The target is large ribosomal subunit protein eL22.

Target sequence: MAITKKDNKAAKKAPVKFTIDCSSPANDGIFDIDSFEKFLHDRVKVGGRTGNLADAVAIAKGASGSLTITVQPNTQFPKRYIKYLTKKFLKKHQLRDWIRVISSSKNAYELRYFNIADADNDAEDDE

Starting binder sequence: SYEEELERIYEYLKRLIKRVGKRDAEKFKELLKIYLEARAAKSPREIARIIERLMREIREALQ

Predicted structure:
Amino acid sequence: MAITKKDNKAAKKAPVKFTIDCSSPANDGIFDIDSFEKFLHDRVKVGGRTGNLADAVAIAKGASGSLTITVQPNTQFPKRYIKYLTKKFLKKHQLRDWIRVISSSKNAYELRYFNIADADNDAEDDE
Amino acid sequence: SYEEELERIYEYLKRLIKRVGKRDAEKFKELLKIYLEARAAKSPREIARIIERLMREIREALQ
């Protein structure tokens, strides 16, 4: 075998998993996680097209009122895109004034009720 | 009109969410759920019924 292996390391990337914890408002009966999952399936754009996620992005319900978004390597899917789509869903369902999308860790978001004491604490990495 | 009543209820809920406390938080969630049901209802009869229920719950909270 005389072929070059100089690009071999580029093929060892792992998928990225993002999590959205919706449990607090979902357990209260205010947030419909099934509708949210369907919304994401319909609205996520890969390669400029929506509604077709087949190989690049997988969206599934996790335990305890959460969603997991698994993104294959070399797919342009920044964490902020999740925040954007989640806010869009909240606005569509008239929840935007009551529920905030909070970054809970590097690859995770959490839905929390809006509180005046938490004002302006939503200013983390807002690209 | 129903829209005017829902707007007054919205303003009440905005003030309620600003108050921090376990009892106020649970009452807020109950009232918000009913409010959202009213906003999602499609028939005037259903909207009126939900608003009547919601106003009763709010009157209780003011006592």

All structures and binding changes described here are computed predictions, not measurements.

What happens when the binder's second helix takes the mutation lysine 29 to arginine?

Result: Predicted binding is much weaker. Lys29 lies against the target's Tyr113 and forms a salt bridge with its Asp28, while the arginine variant cannot be placed reliably on the target. Both side chains are positive, so this site seems to care about shape as well as charge. The starting binder remains the working design.

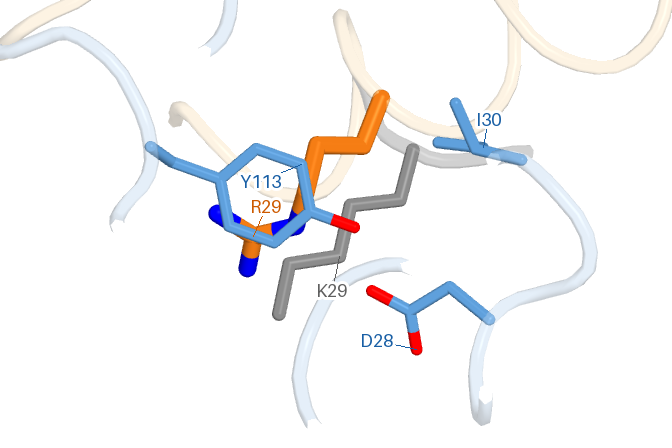
Binder lysine 29 (gray) to arginine (orange), with target residues Asp28, Ile30 and Tyr113 in blue. Here and below, any dashes link polar atoms that lie close in one sampled model; some don't hold up in repeat predictions, and the text doesn't count them.

How does lysine 18 to arginine fare in the binder's first helix?

Result: Predicted binding is much stronger, and this variant becomes the working design. Lys18 has no consistent partner, whereas Arg18 grazes the target's Asp97 and Trp98. Arginine's flat, charged end generally suits acidic and aromatic neighbors, but so light a touch may not explain the gain alone.

The interface also rearranges. Binder Lys33 now meets target Ile30, binder Tyr35 meets target Trp98, and binder Arg39 hydrogen bonds to target Gln94. Meanwhile the binder's Tyr10 and Leu13 leave Trp98, and Tyr10 loses its hydrogen bond to Asp97.

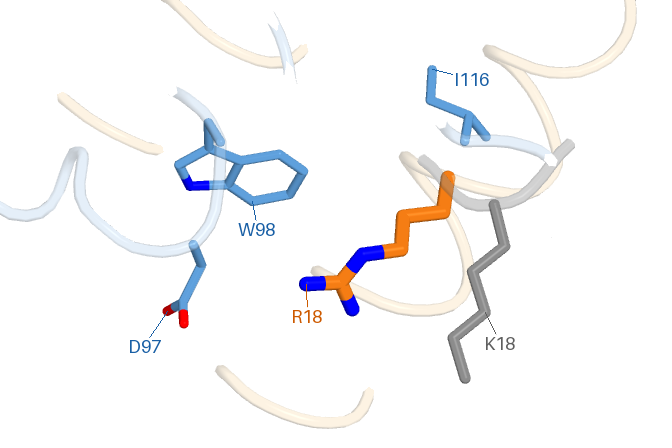
Binder lysine 18 to arginine beside target Asp97, Trp98 and Ile116, with the old binder laid onto the new pose.

What does leucine 36 to arginine do in the binder's second helix?

Result: The calculation strongly disfavors it. Leu36 rests against Gln94 and Leu95 in a target loop. Arginine still meets Leu95 and hydrogen bonds to the backbone of target Ile30 and His93, but binder Arg39 loses its hydrogen bond to Gln94. The new bonds probably do not repay the cost of putting a long, charged side chain beside nonpolar groups.

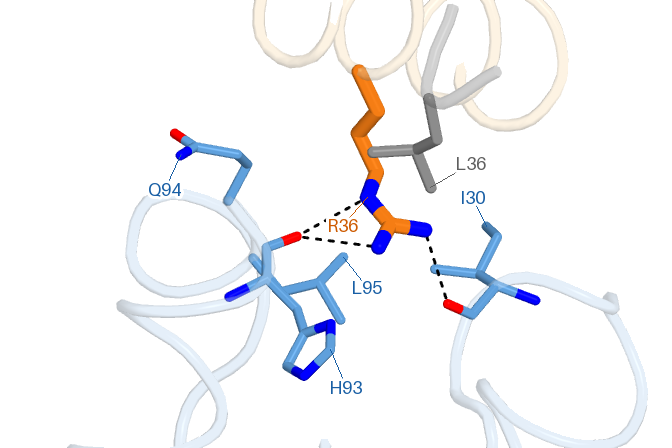
Binder leucine 36 to arginine, with target Ile30, His93, Gln94 and Leu95.

What about leucine 36 to valine at the same binder position?

Result: Predicted binding is weaker. Where leucine sits against the target's Gln94 and Leu95, valine only brushes Leu95, and the binder shifts on the target. Valine is also nonpolar but is shorter, which suggests that reach matters here.

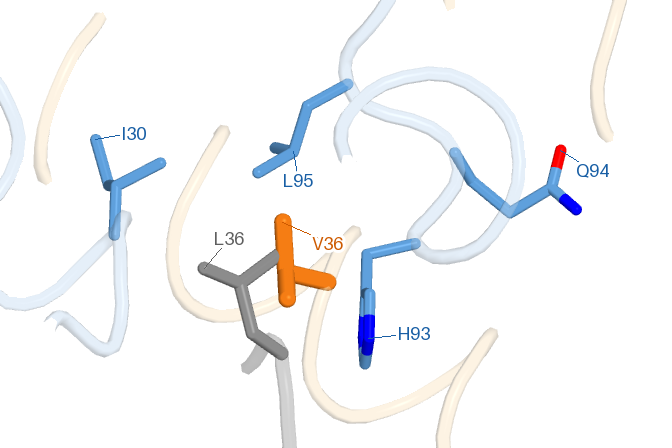
Binder leucine 36 to valine, with target Ile30, His93, Gln94 and Leu95.

How does the binder respond to lysine 14 to asparagine in its first helix?

Result: The mutation is disfavored by the calculation. Lys14 lies along the target's Asp97 and Trp98 and makes a salt bridge to Asp97. The shorter, neutral asparagine keeps only the Trp98 contact, so the missing charge pair is a likely cause.

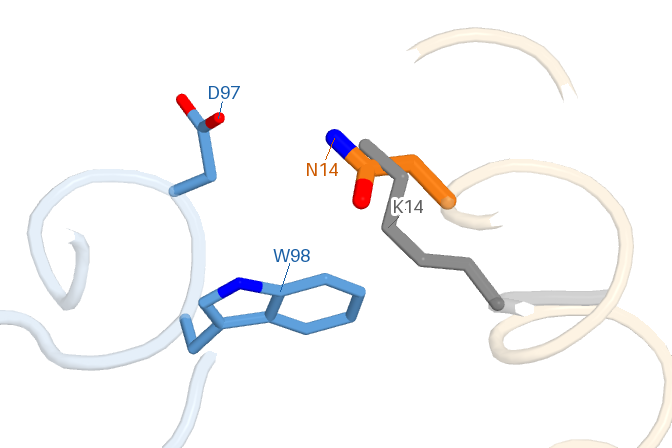
Binder lysine 14 to asparagine, next to target Asp97 and Trp98.

What follows from arginine 39 to methionine in the binder's second helix?

Result: Predicted binding is about the same. Arg39 both touches and hydrogen bonds to the target's Gln94. Methionine keeps the contact without the bond, which appears sufficient in this setting. The working design retains arginine.

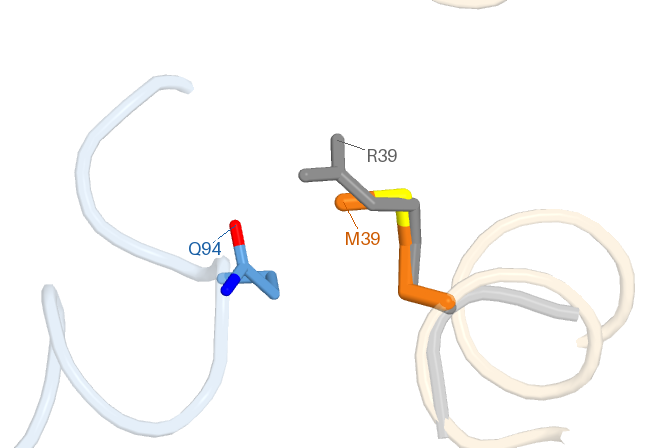
Binder arginine 39 to methionine, next to target Gln94.

What is the effect of isoleucine 17 to leucine in the binder's first helix?

Result: Predicted binding is stronger, and Leu17 joins Arg18 in the working design. Both isoleucine and leucine sit against the target's Trp98, and elsewhere binder Phe28 loses contact with target Tyr113. Leucine's different branching may fit the tryptophan better, and it generally favors a helix more, but the contacts themselves do not explain the gain.

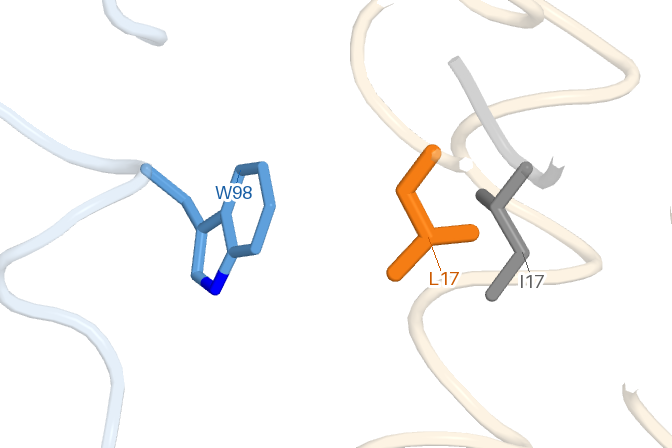
Binder isoleucine 17 to leucine, next to target Trp98.

With Leu17 in the binder, how does arginine 39 to methionine fare?

Result: This time the calculation disfavors it. As before, methionine stays against the target's Gln94 but gives up the hydrogen bond. The same local change thus has different outcomes in closely related designs. The bond's value may depend on the rest of the interface, though the contacts do not show how.

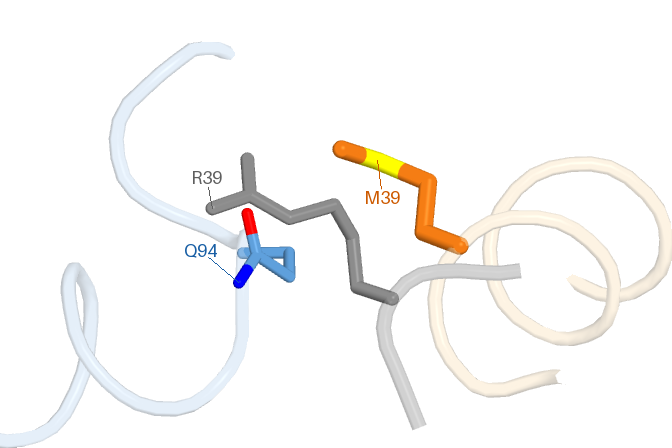
Binder arginine 39 to methionine, shown with target Gln94.

What does arginine 19 to lysine do in the binder's first helix?

Result: Predicted binding hardly changes, and the working design keeps Arg19. The arginine makes only glancing contact with the target's Asp125, and lysine finds no lasting partner. That marginal contact seems to contribute little.

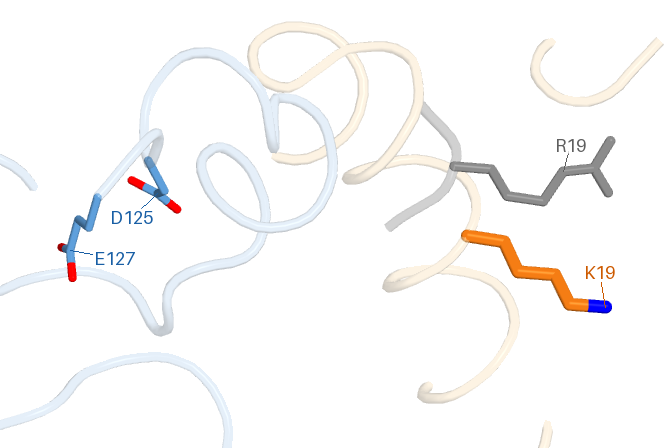
Binder arginine 19 to lysine, with target Asp125 and Glu127.

How does leucine 32 to serine in the binder's second helix turn out?

Result: Predicted binding is far weaker. Leu32 spans the target's Ile30 and Trp98, and with serine there is no dependable prediction of how the binder sits. A small polar side chain presumably cannot cover this hydrophobic patch as leucine does.

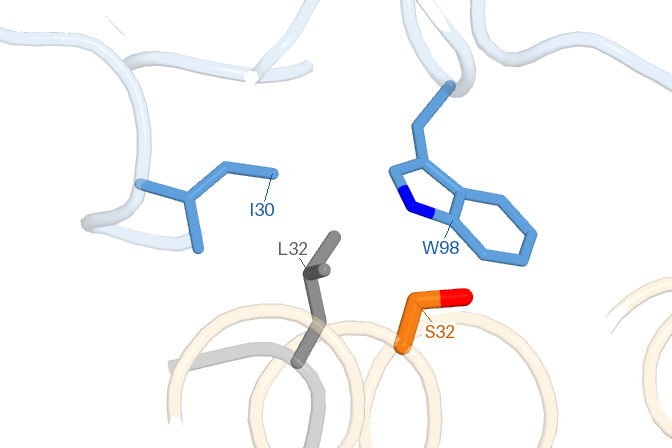
Binder leucine 32 to serine, with target Ile30 and Trp98.

What if the binder takes the mutation leucine 36 to glutamate?

Result: The variant is strongly disfavored by the calculation. In the working design, Leu36 nestles against the target's Ile30, Gln94 and Leu95. With glutamate, the bound arrangement becomes uncertain. A likely reason is that its charged end would have to shed water to occupy a largely nonpolar site.

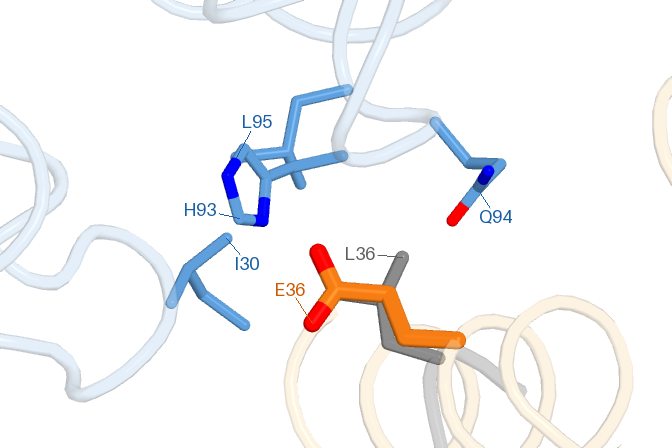
Binder leucine 36 to glutamate, with target Ile30, His93, Gln94 and Leu95.

What comes of tyrosine 35 to tryptophan in the binder's second helix?

Result: Predicted binding weakens. Either aromatic side chain leans on the target's Trp98, so the contacts give no clear explanation. The larger ring system picks up no new partner and may simply fit less comfortably.

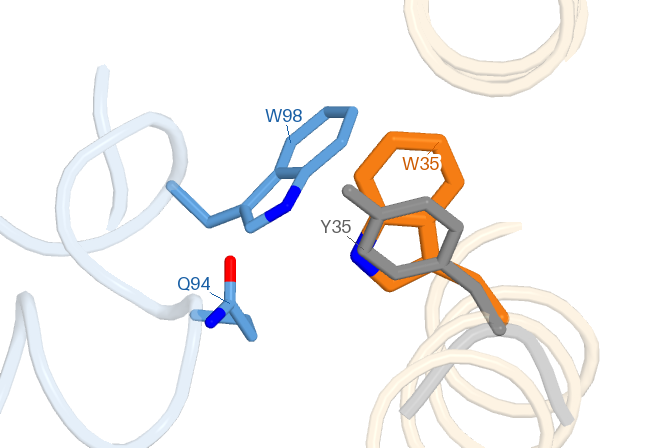
Binder tyrosine 35 to tryptophan, with target Gln94 and Trp98.

How does arginine 15 to lysine in the binder's first helix compare?

Result: The calculation has no real preference, so Arg15 stays. Neither side chain holds a consistent contact with the target, and the mutation preserves the positive charge, which plausibly leaves the interface undisturbed.

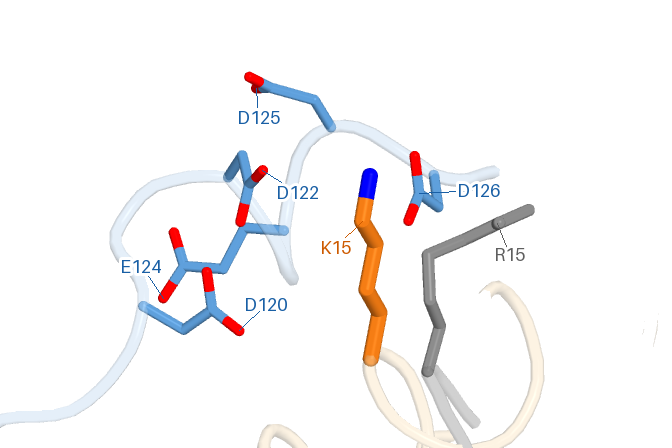
Binder arginine 15 to lysine, with target Asp120, Asp122, Glu124, Asp125 and Asp126.

What happens with glycine 21 to serine in the binder's first helix?

Result: Predicted binding is much weaker. Gly21 lightly touches the target's Ile116, while serine has no steady partner and the binder changes position. Binder Lys14 loses its contact and salt bridge with target Asp97, and binder Leu36 parts from target Ile30. The binder's Tyr10 and Leu13 return to target Trp98, and Tyr10 again hydrogen bonds to Asp97. This partial return to the starting contacts suggests that the cost comes from repositioning the whole binder.

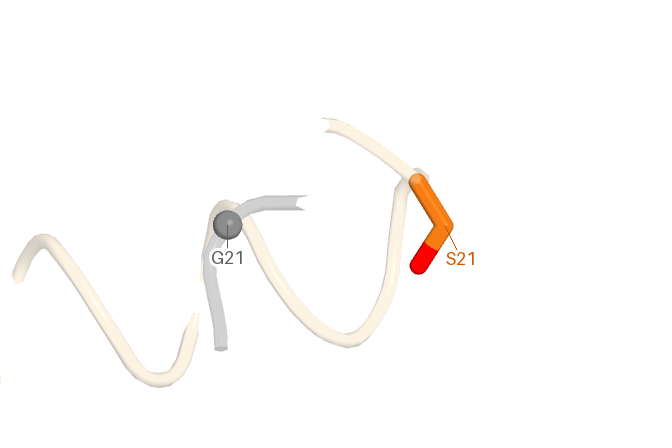
Binder glycine 21 to serine, with the old binder laid onto the new pose and no target residue near enough to draw.

What does lysine 14 to leucine do to the binder?

Result: The calculation strongly disfavors this variant. Lysine offers a hydrocarbon stem that can lie on the target's Trp98 and a positive tip for its Asp97. With leucine, no trustworthy bound structure emerges. Asparagine also lacks the salt bridge yet costs less, so a branched, wholly nonpolar group may be especially unsuitable beside Asp97.

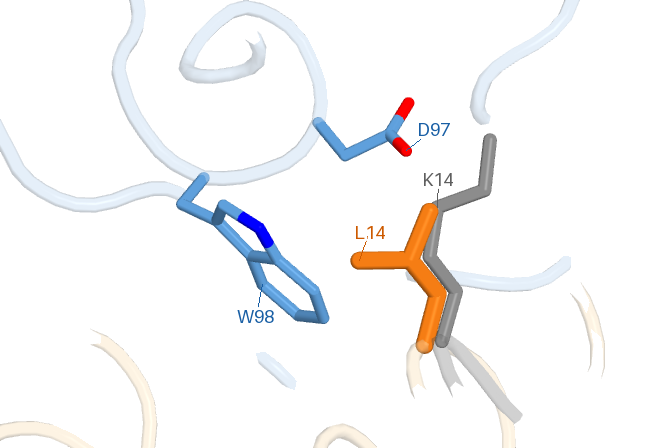
Binder lysine 14 to leucine, next to target Asp97 and Trp98.

And what about lysine 14 to aspartate in the binder?

Result: Predicted binding is weaker. Aspartate still touches the target's Trp98 but replaces the salt bridge with a negative charge close to target Asp97. Repulsion probably contributes, yet the loss is smaller than with leucine. Together, the variants at this position suggest that polarity matters as well as the sign of the charge.

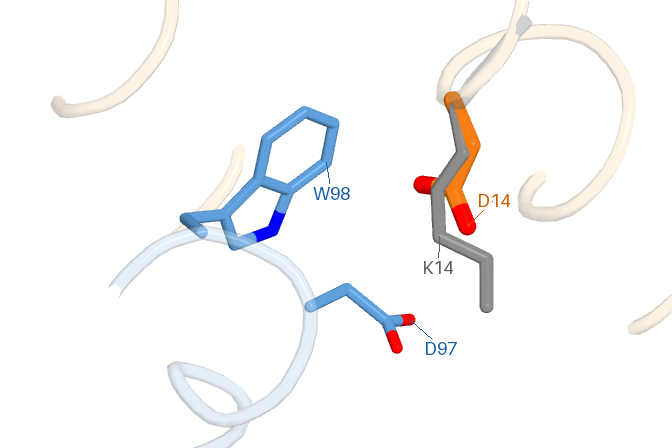
Binder lysine 14 to aspartate, next to target Asp97 and Trp98.

How does the binder respond to glycine 21 to alanine?

Result: Predicted binding is essentially unchanged, and the working design keeps glycine. Alanine loses the faint contact with target Ile116, and binder Phe28 trades Ile116 for target Tyr113. Glycine itself therefore seems dispensable, and serine's penalty may come from its hydroxyl group, through added polarity or bulk.

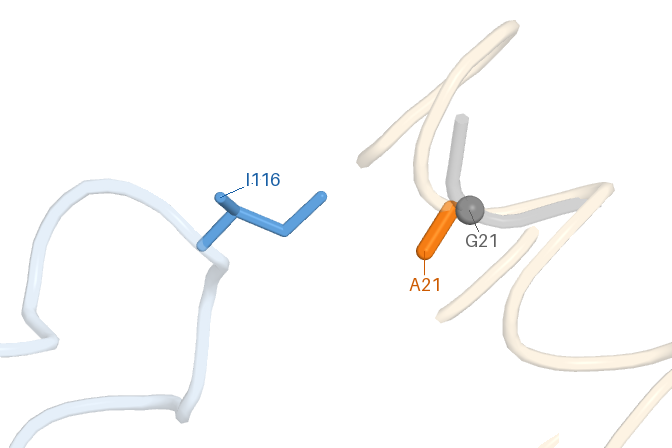
Binder glycine 21 to alanine, shown with target Ile116.

What is the effect of leucine 36 to phenylalanine in the binder?

Result: Predicted binding is far weaker. The ring keeps leucine's target partners, Ile30, Gln94 and Leu95, and also reaches Trp98. Binder Gly21 gains a backbone hydrogen bond with target Ala117, and binder Phe28 meets target Tyr113, but binder Lys33 loses its hydrogen bond to the backbone of target Asp28. The bulky ring may disturb the seating of the second helix, and the added contacts evidently do not compensate.

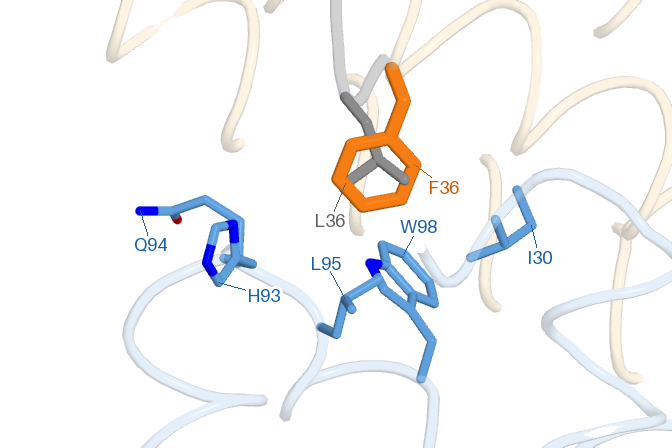
Binder leucine 36 to phenylalanine, with target Ile30, His93, Gln94, Leu95 and Trp98.

With Arg18 and Leu17 in the binder, how does lysine 29 to arginine fare?

Result: It is again strongly disfavored by the calculation. Here arginine reproduces lysine's contacts with the target's Asp28 and Tyr113, including the salt bridge, but binder Lys33 loses its hydrogen bond to the Asp28 backbone. The broader arginine tip may interfere with this neighbor a helical turn away. The same bond disappears with phenylalanine at binder position 36, which hints at its importance, although no variant tests Lys33 directly.

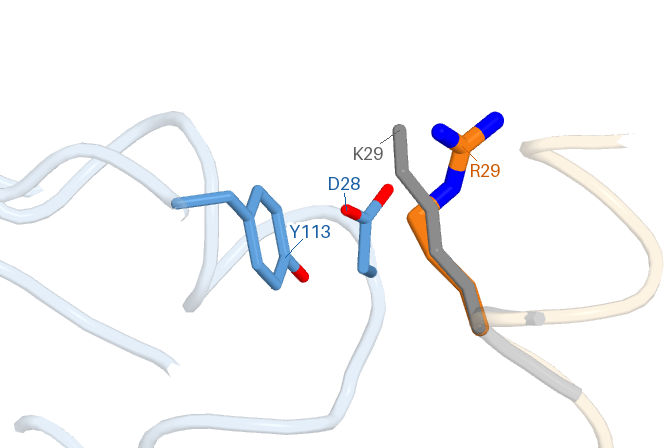
Binder lysine 29 to arginine, with target Asp28 and Tyr113.

Which design comes out best overall?

It is the binder carrying lysine 18 to arginine and isoleucine 17 to leucine. Its predicted binding is much stronger than that of the starting binder, and its interface is modelled with confidence.

Final binder sequence: SYEEELERIYEYLKRLLRRVGKRDAEKFKELLKIYLEARAAKSPREIARIIERLMREIREALQ

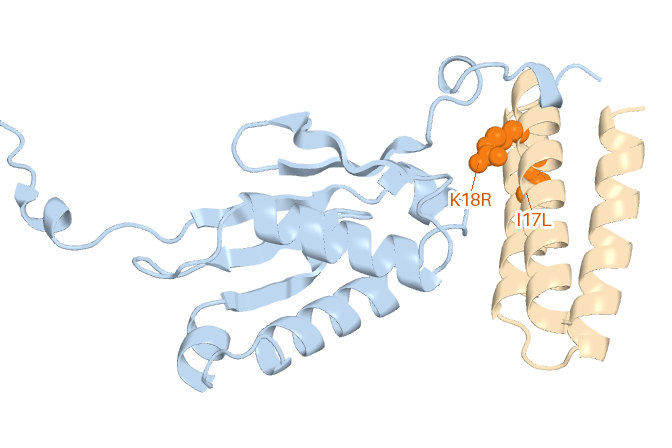
The whole final complex, with the target in pale blue, the binder in pale orange and the binder's Leu17 and Arg18 side chains as orange spheres.

What does this target want from a binder?

The predictions favor a closely fitted hydrophobic surface over the target's loop residues Ile30, Leu95 and Trp98. The binder's Leu17, Phe28, Leu32 and Tyr35 gather around Trp98, joined by Arg18, while its Leu32 and Leu36 cover Ile30 and Leu36 extends to Leu95. Leucine is preferred to isoleucine at binder position 17, arginine to lysine at 18, and tyrosine to tryptophan at 35. At 36, leucine is favored over every smaller, larger or charged replacement tried.

Around that center, the predictions favor positive side chains with specific partners. Binder Lys14 pairs with target Asp97, binder Lys29 pairs with target Asp28, and binder Lys33 reaches the Asp28 backbone. Binder Arg39 hydrogen bonds to target Gln94, with a benefit that seems to depend on context. Binder Lys22 also meets target Ile116 and Asn121, though its contribution is untested.

The changes the calculation argues against most are serine at binder position 21 or 32, leucine at 14, arginine at 29, and a charged side chain or phenylalanine at 36. It tolerates lysine at 15 or 19 and alanine at 21. Within the interface, neither a conserved charge nor additional contacts guarantee that predicted binding holds up, and the exact shape of each side chain appears to matter too.